# Side-chain swaps in a minibinder against ribosomal protein bL12

The site posed a mixed chemical problem. One stretch was rich in leucine and phenylalanine and another in lysine and arginine, so a binder had to cover a greasy surface while accommodating clustered positive charge. The target was a large ribosomal subunit protein bL12 C-terminal domain-containing protein from Hyphomonadaceae, and the binder was a 90-residue helical miniprotein. All structures and effects on binding were computed predictions, and none was measured.

Target sequence: MEDYLDKILQPEVLFTLFVVFLFGRAIAGGRKKENSLSPTPPTPAEVDAALKRVTMSKWLEIDAELDARKKIRAIKLLRDATGLGLKDSKEAIEERERKRDLRL

Starting binder: SMKEELAALIKKMFSTVKNLVNQKKDEIEKKYPEMMKTLEDLHAELEKEYLDKLKKAKSKKEMLKVILDAMEPLFSFMDLVDQVEAAANQ

Each step made one or two swaps in the parent sequence, the best binder up to that point, and was judged against it.

## Helix 3 and the aromatic patch near helix 1

Step 1 made Q83R in binder helix 3, where the glutamine had only grazed target K71, K90 and E94. The swap appeared detrimental to predicted binding and was dropped. The variant could not be placed reliably, perhaps because the added positive charge repelled the nearby lysines.

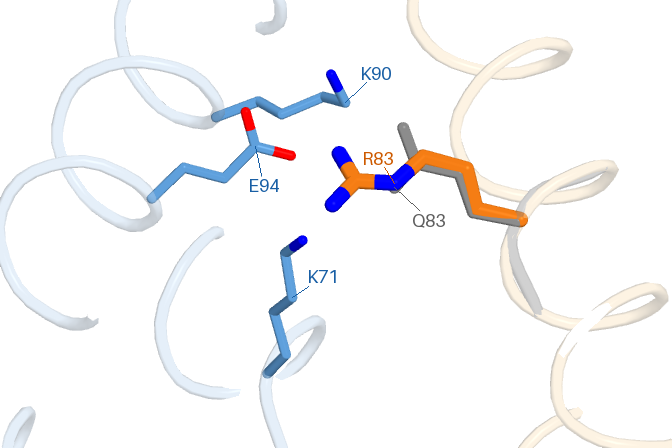
Q83R laid onto the earlier pose near target K71, K90 and E94, with the old side chain gray, the new one orange and target residues blue. Each close-up shows one of several predicted models, with close polar atoms joined by dashes; only those that persist from model to model count as bonds in the text.

Step 2 made F75Y in helix 3, where the ring had rested against target F18, F21, L22 and R25. The variant was predicted to bind about as tightly and was not kept. Tyrosine retained only F21 and R25, but binder M71 gained F21, possibly compensating.

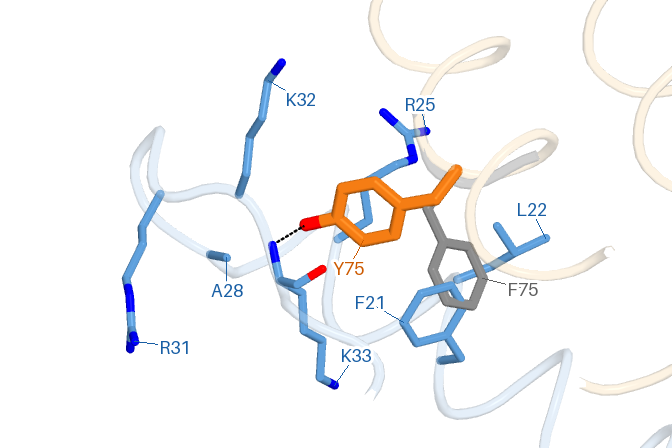
F75Y with target F21, L22, R25 and nearby residues.

Step 3 combined L74Y and S76D in helix 3, whose original residues had touched target F18 and K87, respectively. Predicted affinity was far lower, and the pair was discarded. No dependable pose emerged, and this step alone could not separate the swaps.

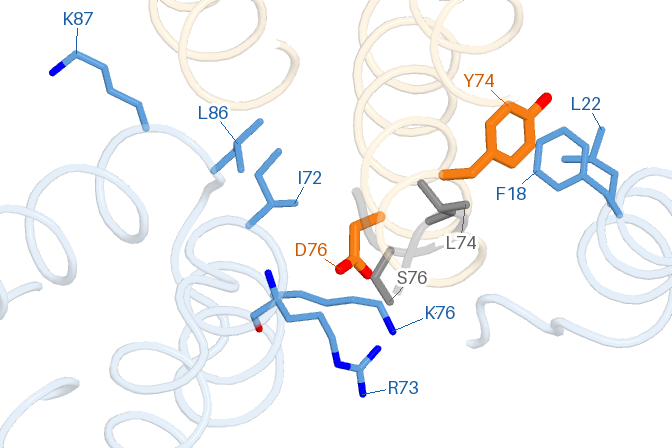
L74Y and S76D with target residues including F18, L22 and K87.

Step 4 made K12R in helix 1, where the lysine had lain against target F15. It appeared inconsequential for modelled binding and was not adopted. Arginine kept F15 and added a salt bridge to target E12, which apparently contributed little.

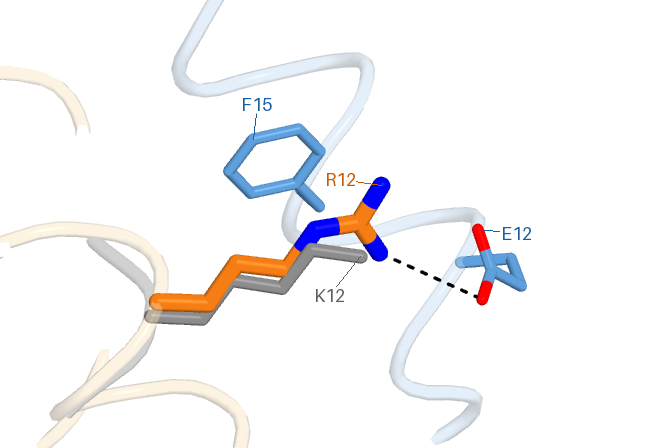
K12R with target E12 and F15.

Step 5 made S76D alone, replacing the serine beside target K87. The binder was expected to hold the target about as tightly, so the parent sequence stood. Aspartate paired with target R73, and binder L80 gained target L86. Its tolerance implicated L74Y in step 3, perhaps because a larger, more polar side chain fitted poorly beside target F18.

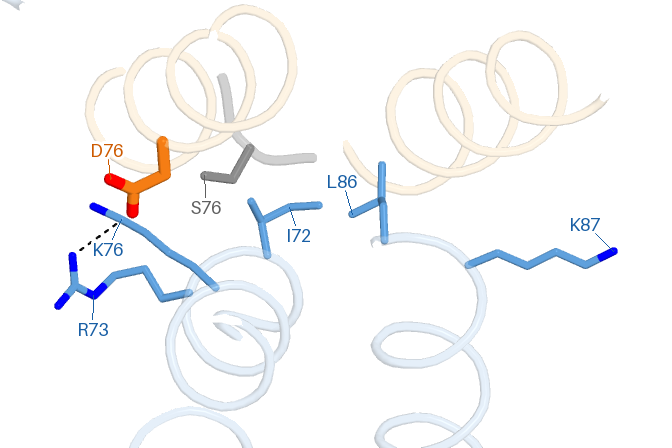
S76D with target I72, R73, K76, L86 and K87.

## Helix 2 and the adjoining face of helix 3

Step 6 made M35E in helix 2, where methionine had touched target I72. Predicted affinity was far higher, and this variant became the parent sequence. The glutamate lay against target L37, G85 and L86 and hydrogen-bonded to the backbone of L86 and K87. Backbone amides near the start of a helix are good partners for a carboxylate, which probably anchored the binder here.

The surrounding contacts shifted too. Binder E34 and T38 reached target K87, binder E45 exchanged target K76 and R79 for K71 and K90, and binder S76 now sat against target I72.

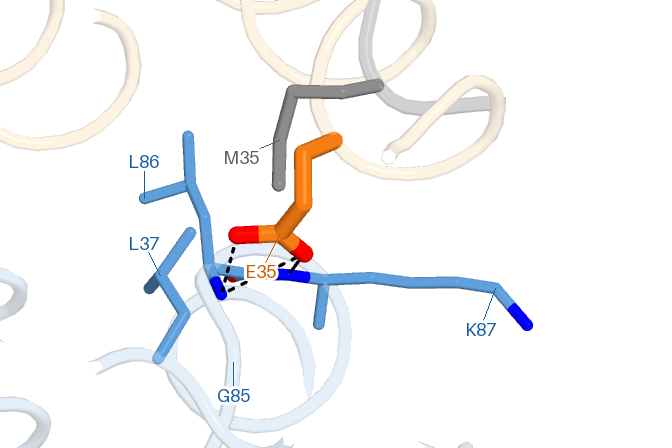
M35E with target L37, G85, L86 and K87, the old binder laid onto the new pose.

Step 7 paired L46W in helix 2 with M71F in helix 3, positions that had touched target I72 and F18, respectively. The pair appeared strongly detrimental to predicted binding and was dropped. Both rings kept those partners, and the phenylalanine added target L17 and F21. However, binder S76 and L80 lost target I72, and binder D79 lost its salt bridge to target K76. Extra bulk at either position may have displaced helix 3.

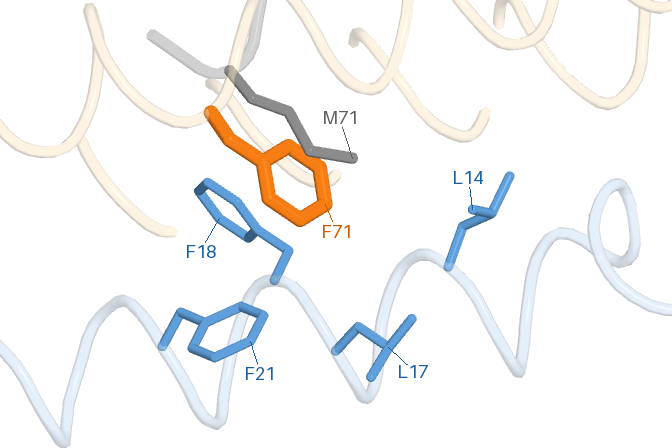
M71F with target L14, L17, F18 and F21.

Step 8 combined L42E and E45Y in helix 2. The leucine had nestled among target I72, I75, L86 and K90, and the glutamate had formed salt bridges with K71 and K90. The variant was predicted to bind far less tightly and was not kept. Binder E42 took over those salt bridges but lost I75 and L86 and lay near the like-charged target E94, while Y45 found no stable partner. Lost hydrophobic contact was a plausible cause, though neither swap was isolated.

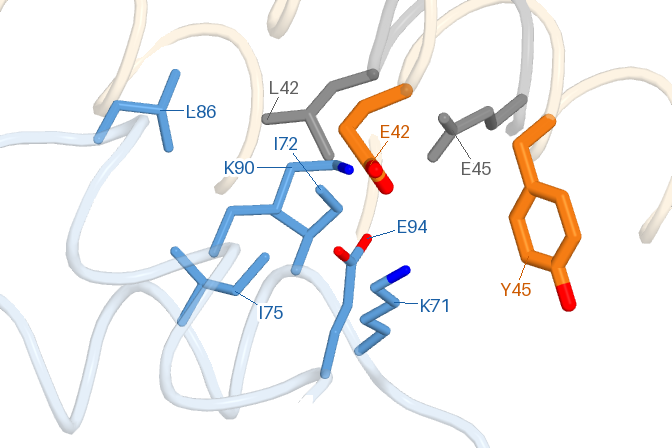
L42E and E45Y with target K71, I72, I75, L86, K90 and E94.

Step 9 made S76W, replacing the helix 3 serine beside target I72. Computed affinity fell sharply, and the swap was discarded. Tryptophan leaned on target R73 and K76, while binder E72 traded its salt bridge with R73 for one with K70 and binder F75 lost target F18. The ring was probably too large to leave helix 3 seated as before.

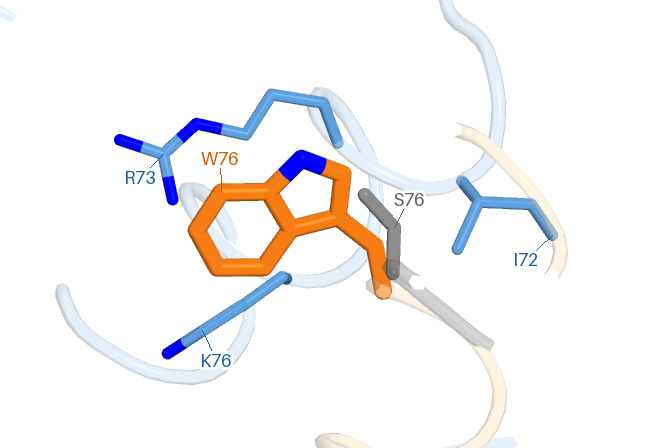
S76W with target I72, R73 and K76.

Step 10 combined K12R, beside target F15, with F75Y, among target F18, F21, L22 and R25. The pair appeared inconsequential for predicted binding and was not adopted. Arginine again bridged to target E12, and tyrosine again gave up F18 and L22. New contacts from binder M2, M71 and M78 may have offset that loss.

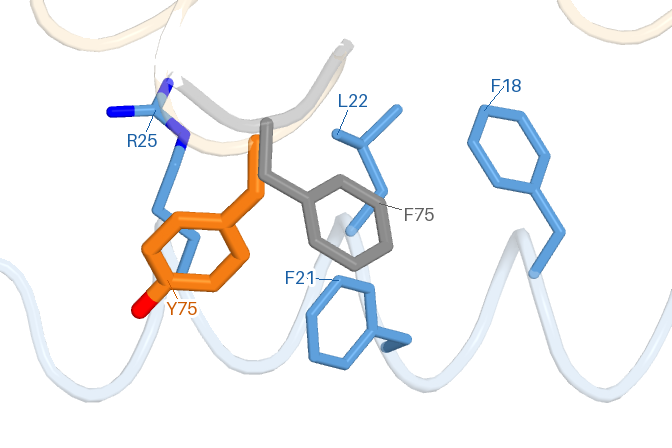
F75Y with target F18, F21, L22 and R25.

Step 11 paired E45L, at the helix 2 partner of target K71 and K90, with A86E, at a helix 3 position lacking steady contact. The binder was expected to hold the target far less tightly, and the parent sequence stood. Neither new residue engaged the target consistently, and binder T38, S76 and D79 lost contacts. Removing the salt bridges at position 45 was the likelier cause, although A86E could not be excluded.

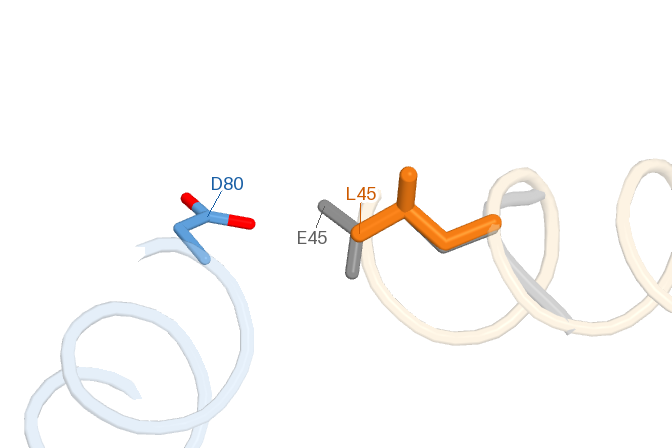
E45L with target D80, the old binder laid onto the new pose.

Step 12 combined K12R, beside target F15, with D79E in helix 3, where aspartate had bridged target R25 and K76. Predicted affinity was lower, and the pair was dropped. Arginine behaved as before, but the glutamate only brushed its partners, and binder F75 lost target F18 and L22. Since K12R had been neutral alone, the longer acid probably fitted poorly.

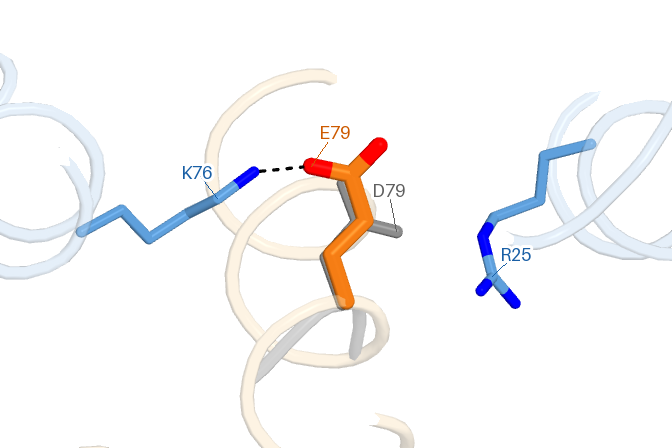
D79E with target R25 and K76.

Step 13 paired E35D and L42I in helix 2, altering the partner of the target's L86 and K87 backbone and the leucine among target I72, I75, L86 and K90. The pair appeared strongly detrimental to modelled binding and was discarded. Aspartate made no lasting contact, and isoleucine only grazed I72. The shorter acid probably could not reach the backbone, and the branched isoleucine may have fitted poorly; their shares remained unknown.

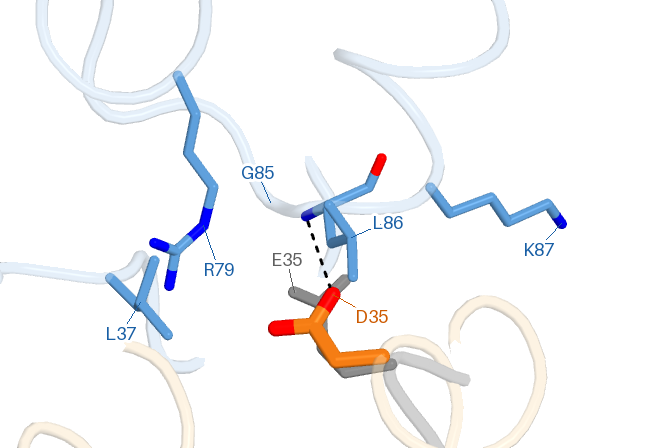
E35D with target L37, R79, G85, L86 and K87.

## Polar and aromatic contacts across the helices

Step 14 combined S76D and Q83A in helix 3. The serine had touched target I72, and the glutamine had hydrogen-bonded to target N35 and R79. The variant was predicted to bind more tightly and became the parent sequence. Aspartate kept I72 and formed salt bridges with target R73 and K76. Alanine scarcely reached R79, while binder V84 gained target L86. Better charge pairing was a plausible reason, but S76D had been neutral in the earlier pose and Q83A was never tried alone, so neither could take sole credit.

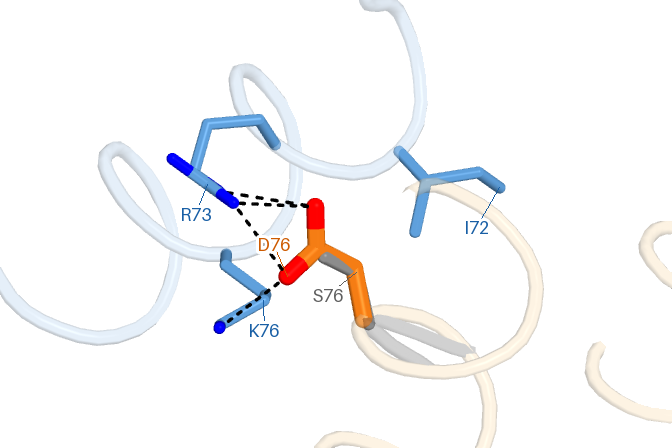
S76D with target I72, R73 and K76.

Step 15 made K12R in this parent sequence, where the lysine still lay against target F15. Computed affinity was about the same, and the swap was not kept. Arginine simply preserved that contact, suggesting that either long side chain sufficed.

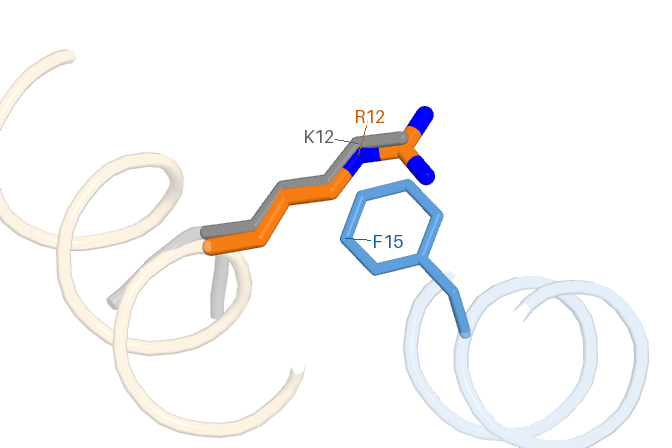
K12R with target F15.

Step 16 made F75Y, at the ring touching target F18, F21, L22 and R25. It appeared inconsequential for predicted binding and was not adopted. Tyrosine again kept F21 and R25 while binder M71 gained F21, probably an even exchange.

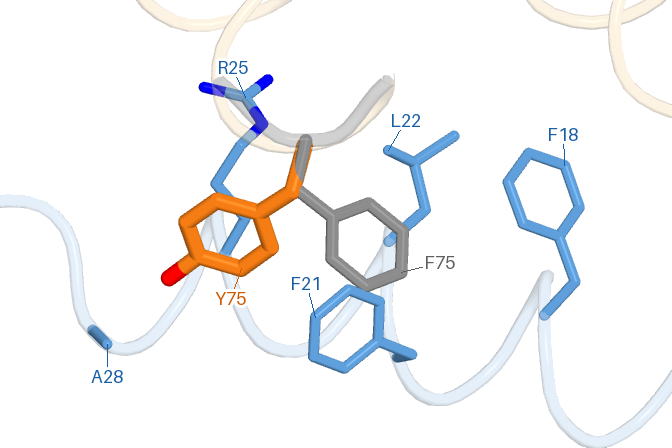
F75Y with target F18, F21, L22, R25 and A28.

Step 17 made E34D in helix 2, where glutamate had rested against target K87. The binder was expected to hold the target about as tightly, and the parent sequence stood. Aspartate added a salt bridge to K87, perhaps too exposed to water to matter.

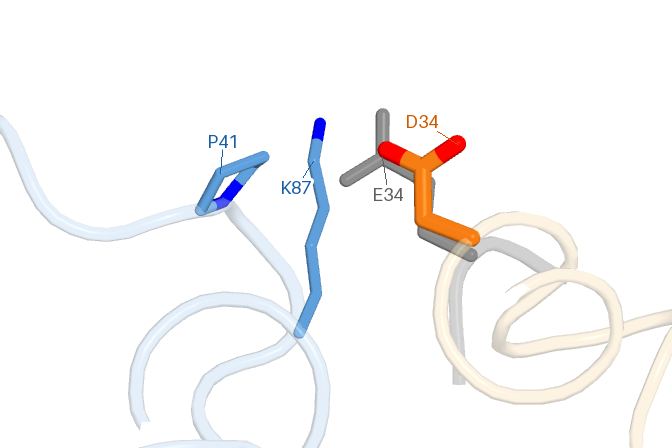
E34D with target P41 and K87.

## The whole interface

The best design came from step 14 and carried M35E, S76D and Q83A. It had a confidently modelled interface and was predicted to bind far better than the starting binder.

Final binder: SMKEELAALIKKMFSTVKNLVNQKKDEIEKKYPEEMKTLEDLHAELEKEYLDKLKKAKSKKEMLKVILDAMEPLFDFMDLVDAVEAAANQ

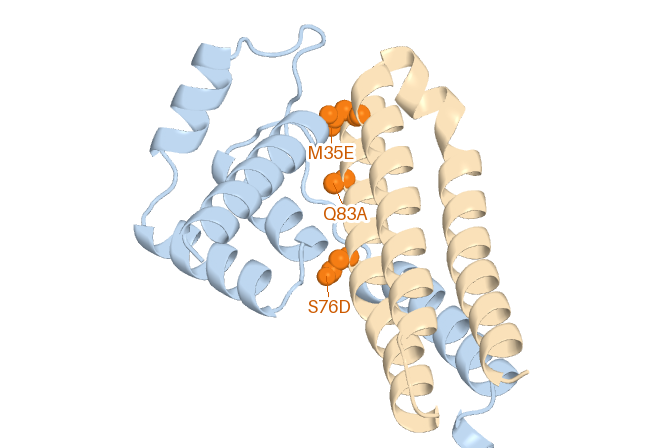
The final complex, with the target pale blue, the binder pale orange and side chains that differ from the start as orange spheres.

The predictions most clearly favored glutamate at binder position 35, reaching the backbone of target L86 and K87. They also favored acids facing the target's basic residues: binder E45 at K71 and K90, D76 at R73 and K76, and D79 at R25 and K76. Binder L42 supplied a hydrophobic contact among target I72, I75 and L86, while binder L9, M13, M71, L74 and F75 covered the greasy patch around target L14, F15 and F18. Much of this support came from paired swaps or modelled contacts alone.

Binder position 12 accepted lysine or arginine, position 34 either acid, and position 75 phenylalanine or tyrosine. The predictions disfavored tryptophan at 76, arginine at 83 in the starting pose, and paired swaps that enlarged 46 and 71 or 74, replaced L42 or E45, or changed the acid's length at 35 or 79. Overall, they favored well-placed carboxylates of the appropriate reach beside hydrophobic contacts with no added bulk.